The target was a bacterial RCK N-terminal domain-containing protein.

Target sequence: MKTREVFVVGDSLFAETLVEILGKSENISVIGTAPNSESALSLLEKQFPDAVIVAVADENAVAAFSPILVANPNLPIIHTDINTNQVQVITNQFIDAHITDLMDAIADLPDRDSGRDHKMSK

Starting minibinder sequence: NLKKLSKKEKIKIFLKEQEDYIREALKWIEEAEEAGELDEIEFLIAVLAVVLEVFRKFKEYRKKN

Folding the sequences together gives this model.
Amino acid sequence: MKTREVFVVGDSLFAETLVEILGKSENISVIGTAPNSESALSLLEKQFPDAVIVAVADENAVAAFSPILVANPNLPIIHTDINTNQVQVITNQFIDAHITDLMDAIADLPDRDSGRDHKMSK
Amino acid sequence: NLKKLSKKEKIKIFLKEQEDYIREALKWIEEAEEAGELDEIEFLIAVLAVVLEVFRKFKEYRKKN
Repeated sequence: MKTREVFVVGDSLFAETLVEILGKSENISVIGTAPNSESALSLLEKQFPDAVIVAVADENAVAAFSPILVANPNLPIIHTDINTNQVQVITNQFIDAHITDLMDAIADLPDRDSGRDHKMSK
Repeated sequence: NLKKLSKKEKIKIFLKEQEDYIREALKWIEEAEEAGELDEIEFLIAVLAVVLEVFRKFKEYRKKN
């Protein structure tokens, strides 16, 4: 029913493994790949995935996905780093300038603190 | 013997050994999504968690072989 179209960026063994495992899900379709974000740009002009997964090792992490974000501001980007076992999700949202909606958006912002339980000093 | 195989050949063998784990994990994630317990991004994150765990196990496998 809901096949998610995904574009994968990376040229490592991890990226190849990611594409293979994603292909085992009936709910995911890998519609394209590119070795880096720069080479992905022209492909993304013709392909319209639901999300881009950037599977690039940690050097210049922001540089690994920023060209895609600048060119495709409404495209969700999921950055994964095998060295830290972390997943970073980058999305944009637009809200109306009504005080209630603004307060809700502010309340939904992720914590930038140490990530401790919410018992201490908060 | 495993000593002659490239990293790509080793990962393909390892993914075959992990086939049951991958299939069962993906099935649980898909069932959770169908039950409305995961939204679209959460679903992709869950699948990525499976990939990260498989690759972590592969790195341990290579250290021993």

All structures and binding outcomes described here were computed, not measured.

The first variant was I22L/E33D. In the starting binder, Ile22 lay against target Ile21, while Glu33 formed a salt bridge with target Arg4 and a hydrogen bond with Asn27. Predicted affinity was maintained, and the starting design remained the current lead. Leu22 additionally reached target Lys24, and the shorter Asp33 kept only the salt bridge, so the changes may have offset each other.

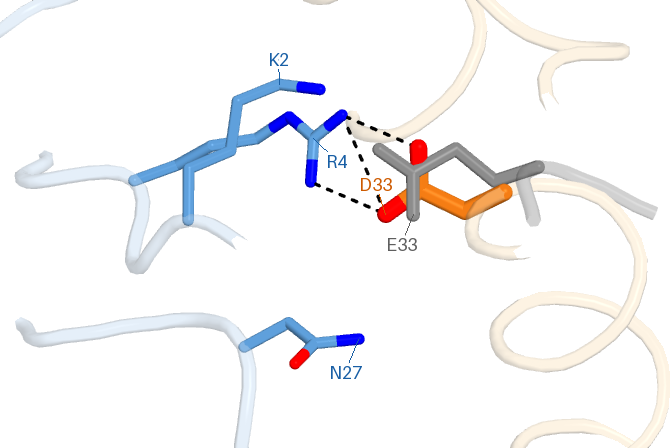
E33D, with the old side chain in gray, the new one in orange and target Lys2, Arg4 and Asn27 in blue. Only one of the repeated predictions is pictured each time, with dashes for its possible hydrogen bonds; the text follows the consensus of the predictions, so the two can differ.

E30R/E40M/V54Y replaced binder Glu30, hydrogen-bonded to target Ser25, along with Glu40 and Val54, which touched target Arg4 and Ile21 respectively. The substitutions seemed to leave modelled affinity lower. Arg30 lost the hydrogen bond, which perhaps outweighed new contacts from Met40 to target Asp50 and from Tyr54 to target Thr17.

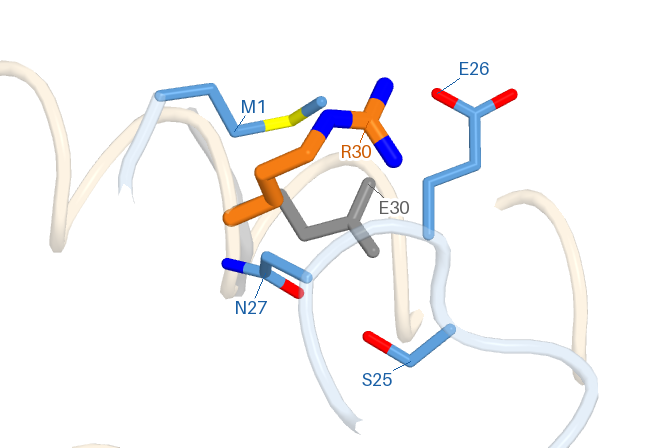
E30R beside target Ser25, Glu26 and Asn27.

L26A/E30R/L44M changed binder Glu30 again, plus Leu26, which rested on target Lys24, and Leu44, which met target Ile28 and Ile78. Predicted binding deteriorated sharply versus the current lead. The binder could not be placed reliably, so no contacts showed which substitution was responsible.

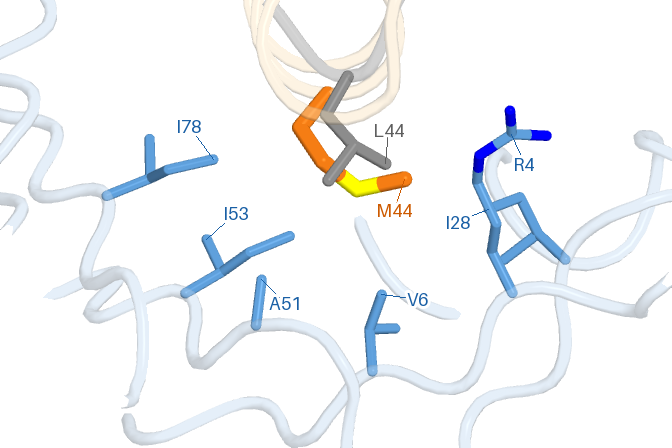
L44M among target Val6, Ile28 and Ile78.

F55Y added a hydroxyl to a binder ring that sat against target Leu13, Phe14, Thr17 and Ile82. Computed affinity improved greatly, and this variant became the current lead. Tyr55 kept the same neighbors and showed no new hydrogen bond, so the contacts did not explain the gain.

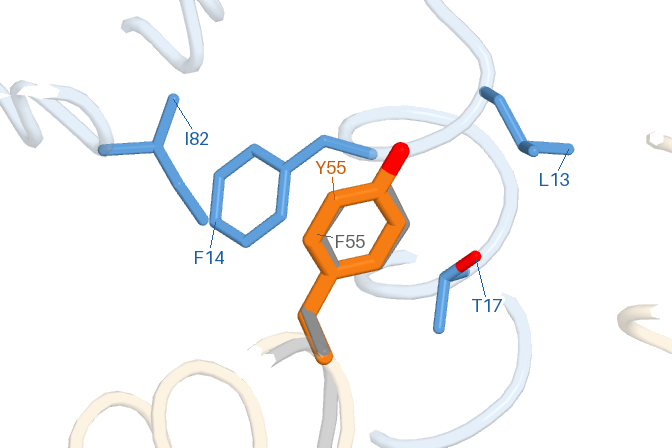
F55Y among target Leu13, Phe14, Thr17 and Ile82.

I45V shortened a side chain on the binder's second helix that touched target Val89. The variant's expected affinity was unchanged, and it was not kept. Val45 met target Val87 instead, suggesting that either branched hydrophobic residue suited this strand.

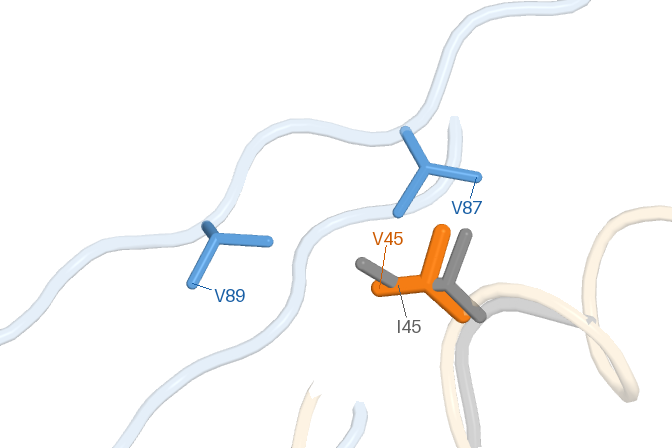
I45V beside target Val87 and Val89.

K8R/E40D altered two salt-bridging binder residues: Lys8, paired with target Glu16, and Glu40, paired with target Arg4 but also near the like-charged Asp50. The substitutions appeared to leave predicted affinity where it was, and the current lead stood. Both bridges survived, Arg8 reached target Leu13, and Asp40 also paired with target Lys2. Conserving the charges probably made the swaps tolerable.

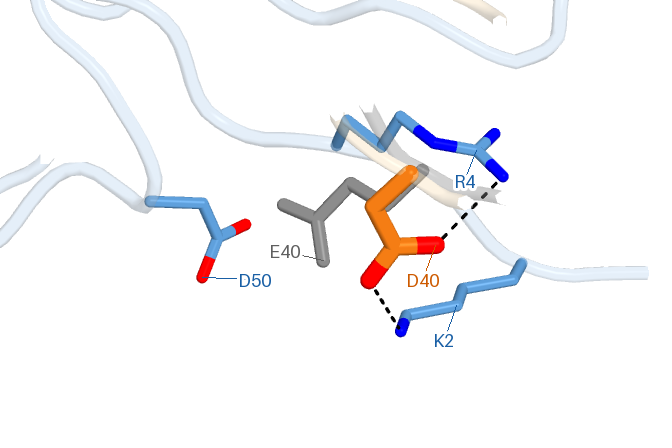
E40D near target Lys2, Arg4 and Asp50.

E33Y/L52K replaced binder Glu33, the partner of target Arg4 and Asn27, and Leu52, which leaned on target Phe14. Modelled binding improved over the current lead, and both substitutions were carried forward. Tyr33 lay against target Lys2 and Asn27, hydrogen-bonding to Arg4 and, through its own backbone, to Lys2. Lys52 still touched target Phe14 and added hydrogen bonds to Thr80 and the backbone of Asp81 and Thr84. Lysine's greasy stem and charged tip plausibly suited this border between a hydrophobic patch and a polar loop, though either substitution could have supplied the gain.

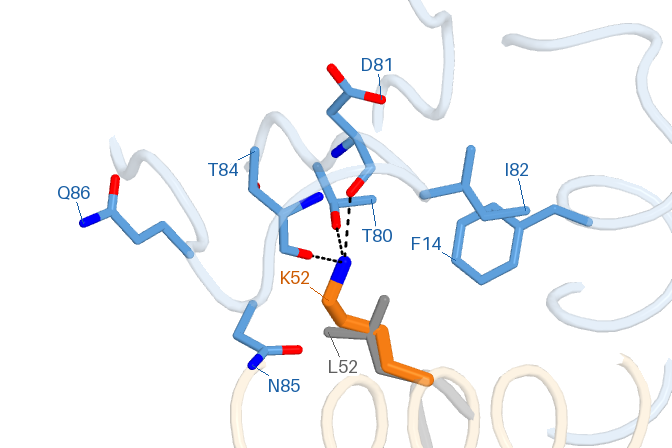
L52K with target Phe14, Thr80, Asp81 and Thr84.

L26E put a carboxylate on the binder's first helix, where leucine had rested against target Lys24. Predicted affinity declined steeply, and no dependable bound arrangement emerged. Although glutamate might have been expected to pair with lysine, the position apparently needed a nonpolar side chain against the lysine's hydrocarbon stem.

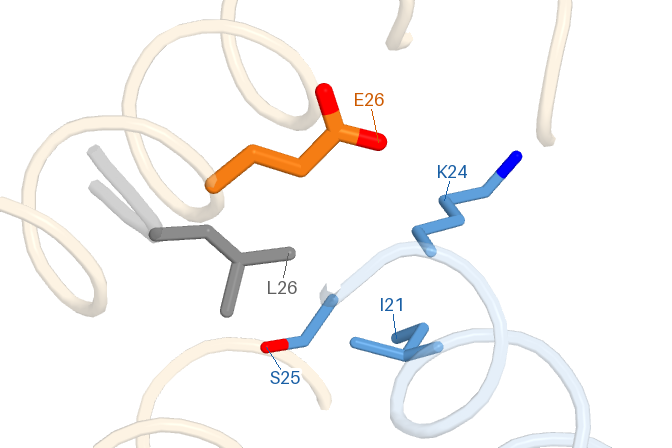
L26E laid onto the earlier design's pose, with target Ile21, Lys24 and Ser25.

E34N replaced a binder glutamate that touched target Met1 and hydrogen-bonded to Asn27 and the Lys2 backbone. The variant's computed affinity was maintained, and the current lead stayed. Asn34 retained only the bond to target Asn27, suggesting that the other contacts contributed little.

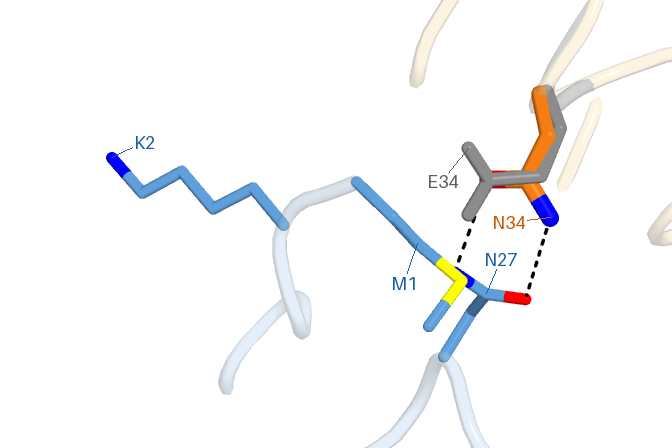
E34N near target Met1, Lys2 and Asn27.

E30Y/Y33E/V51F changed binder Glu30 at target Ser25, Tyr33 at target Lys2, Arg4 and Asn27, and Val51 among target Phe14, Leu18 and Ile21. Together they left modelled affinity far lower. Tyr30 still bonded to target Ser25, Glu33 held only a salt bridge to target Arg4, and Phe51 added target Thr17. Binder Ile22 lost target Ile21, hinting that the bulky ring crowded the interface, though removing Tyr33 may also have hurt.

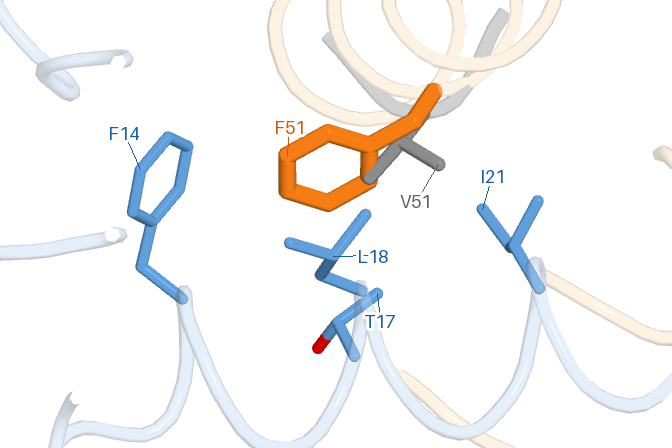
V51F among target Phe14, Thr17, Leu18 and Ile21.

K8R/I11L/E40D changed binder Lys8, paired with target Glu16; Ile11, against target Leu13 and Thr17; and Glu40, paired with target Arg4 and Lys122. Predicted binding improved, making this variant the current lead. Arg8 now lay along target Glu16 as well as pairing with it, Leu11 kept only target Leu13, and Asp40 only target Arg4. The earlier neutral result for K8R/E40D pointed toward Leu11, but the background had since changed and the contacts offered no clear explanation.

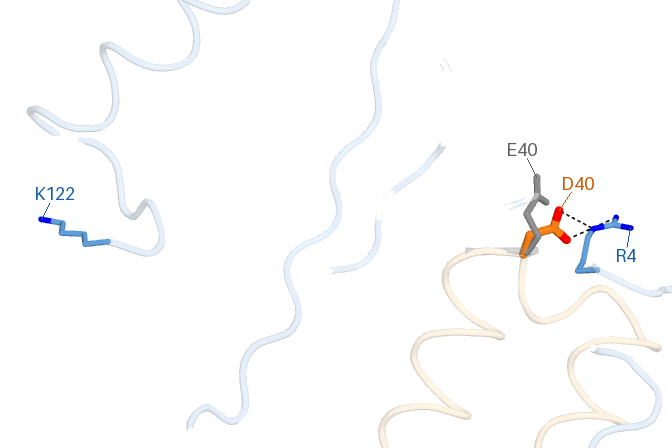
E40D with target Arg4 and Lys122.

L48I moved the branch point of a binder side chain that touched target Thr80 and Val87. Expected affinity held steady, and Leu48 was retained. Ile48 traded target Val87 for Ile53, apparently an even exchange of hydrophobic contacts.

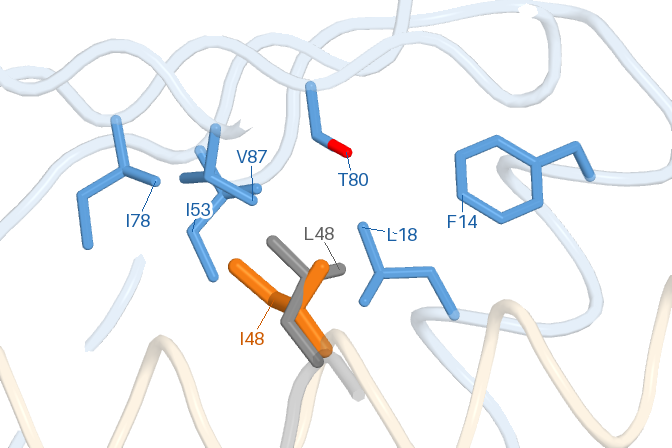
L48I among target Ile53, Thr80 and Val87.

I45V was tried again, now that binder Ile45 only grazed target Val87 and Val89. The variant's predicted affinity was about the same, and it was set aside. Val45 merely brushed those residues and target Ile78, consistent with a peripheral role.

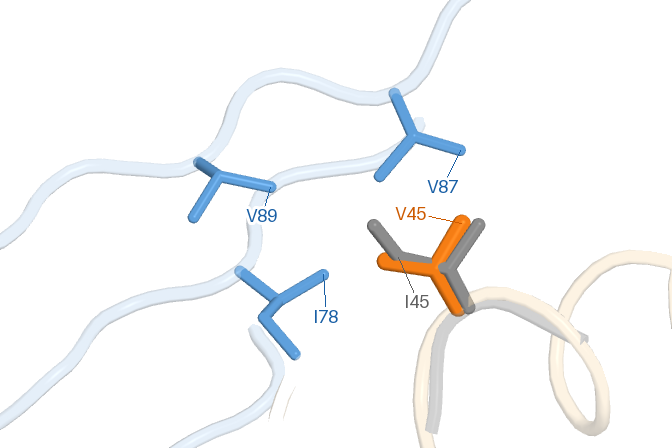
I45V near target Ile78, Val87 and Val89.

Y33E restored the original glutamate where the binder's tyrosine engaged target Lys2, Arg4 and Asn27. The substitution seemed to leave computed affinity lower. Glu33 regained its salt bridge to target Arg4 and its bond to Asn27, but lost Lys2, and neighboring binder Glu34 lost its hydrogen bonds. This isolated a benefit of Tyr33, probably from ring packing and support of the surrounding polar network.

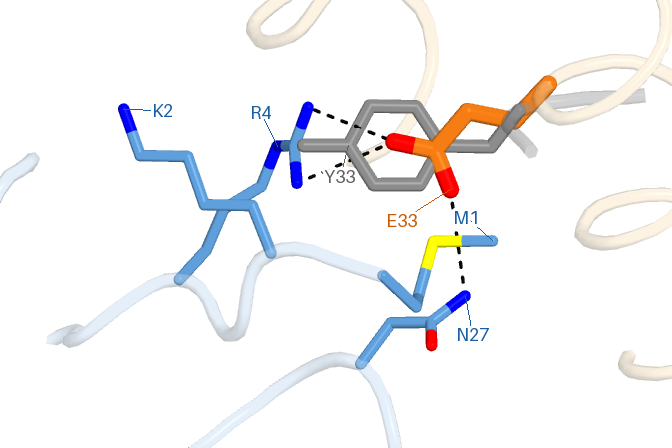
Y33E beside target Lys2, Arg4 and Asn27.

E31D/E34N/L48I changed binder Glu31, which had no lasting target contact; Glu34, at target Met1, Lys2 and Asn27; and Leu48, at target Thr80 and Val87. Modelled binding held steady versus the current lead, which stayed in place. Asp31 found no consistent partner, Asn34 bonded to target Asn27, and Ile48 met target Ile53 and Thr80. All three positions appeared to tolerate mild changes.

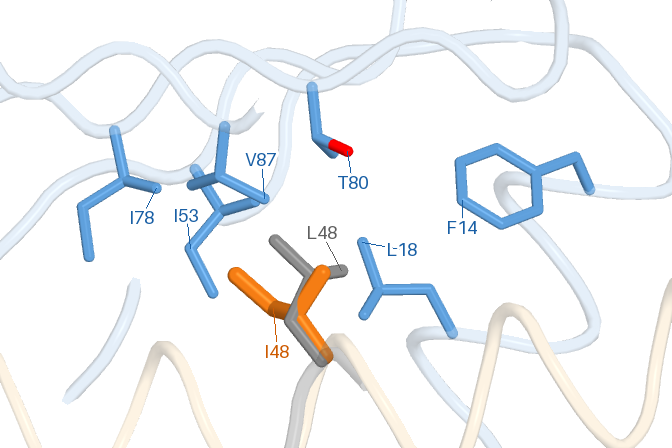
L48I with target Ile53, Ile78, Thr80 and Val87.

L15F/E30R replaced binder Leu15, against target Glu20, and Glu30, hydrogen-bonded to target Ser25 and the Glu26 backbone. For this variant, predicted affinity declined greatly. Phe15 spread onto target Thr17 and Ile21, while Arg30 lost both bonds and only skimmed target Glu26 and Asn27. Arginine's side chain cannot stand in as a hydrogen-bond acceptor, which may have loosened this end of the interface, though the bulk of Phe15 could also have mattered.

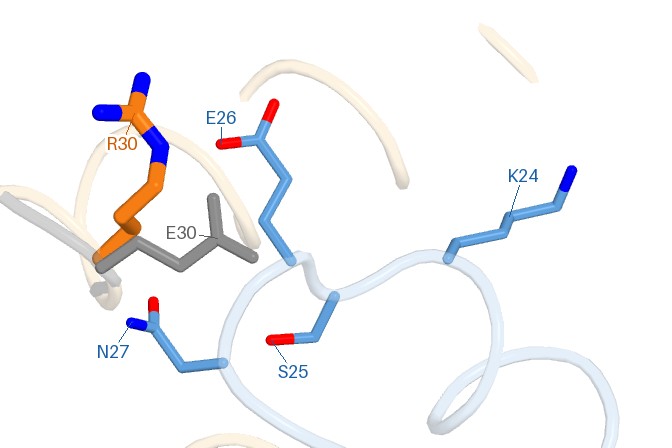
E30R near target Lys24, Ser25, Glu26 and Asn27.

E34Y/L44K changed binder Glu34, at target Met1, Lys2 and Asn27, and Leu44, nestled among target Val6, Ile28 and Ile78. The variant's computed affinity decreased sharply, and no trustworthy complex was obtained. Burying a charge against hydrophobic strands was the likeliest cause, although Tyr34 was never tested alone.

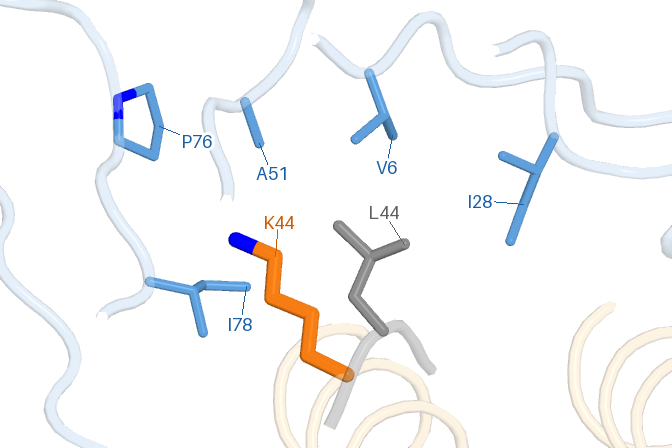
L44K laid onto the earlier design's pose, with target Val6, Ile28 and Ile78.

The best design overall carried K8R/I11L/E33Y/E40D/L52K/F55Y. It was predicted to bind far better than the starting design, with a confidently modelled interface.

Final sequence: NLKKLSKREKLKIFLKEQEDYIREALKWIEEAYEAGELDDIEFLIAVLAVVKEVYRKFKEYRKKN

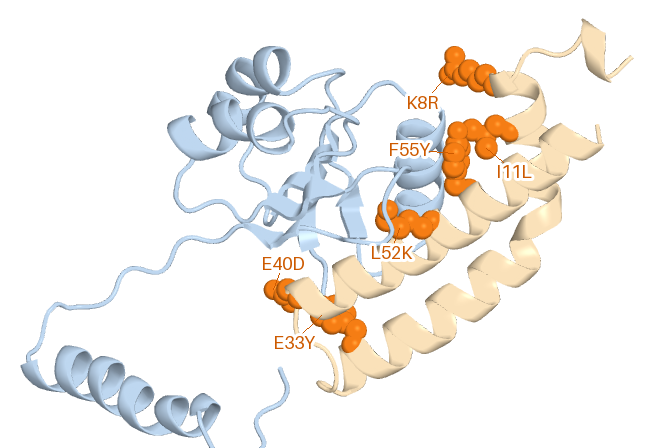
The whole final complex, with the target in pale blue, the binder in pale orange and the side chains that differ from the start as orange spheres.

The predictions favored a binder with a hydrophobic center: Leu44 against the target's strands, Val51 against its Phe14, Leu18 and Ile21, and Leu26 across its Ile21 and Lys24. They strongly preferred tyrosine to phenylalanine at binder position 55, and preferred it to glutamate at 33. The favored polar arrangement put Glu30 at target Ser25, a basic residue at 8 opposite target Glu16, an acid at 40 opposite target Arg4, and Lys52 at the loop following target Thr80, though none of these was tested alone. Binder positions 22, 31, 34, 45 and 48 accepted mild substitutions.

The clearest thing to avoid was an acid in place of binder Leu26. Replacing Glu30 or Leu44, or putting an aromatic ring at 15, 51 or 54, also accompanied weaker predicted binding every time, though always alongside other substitutions.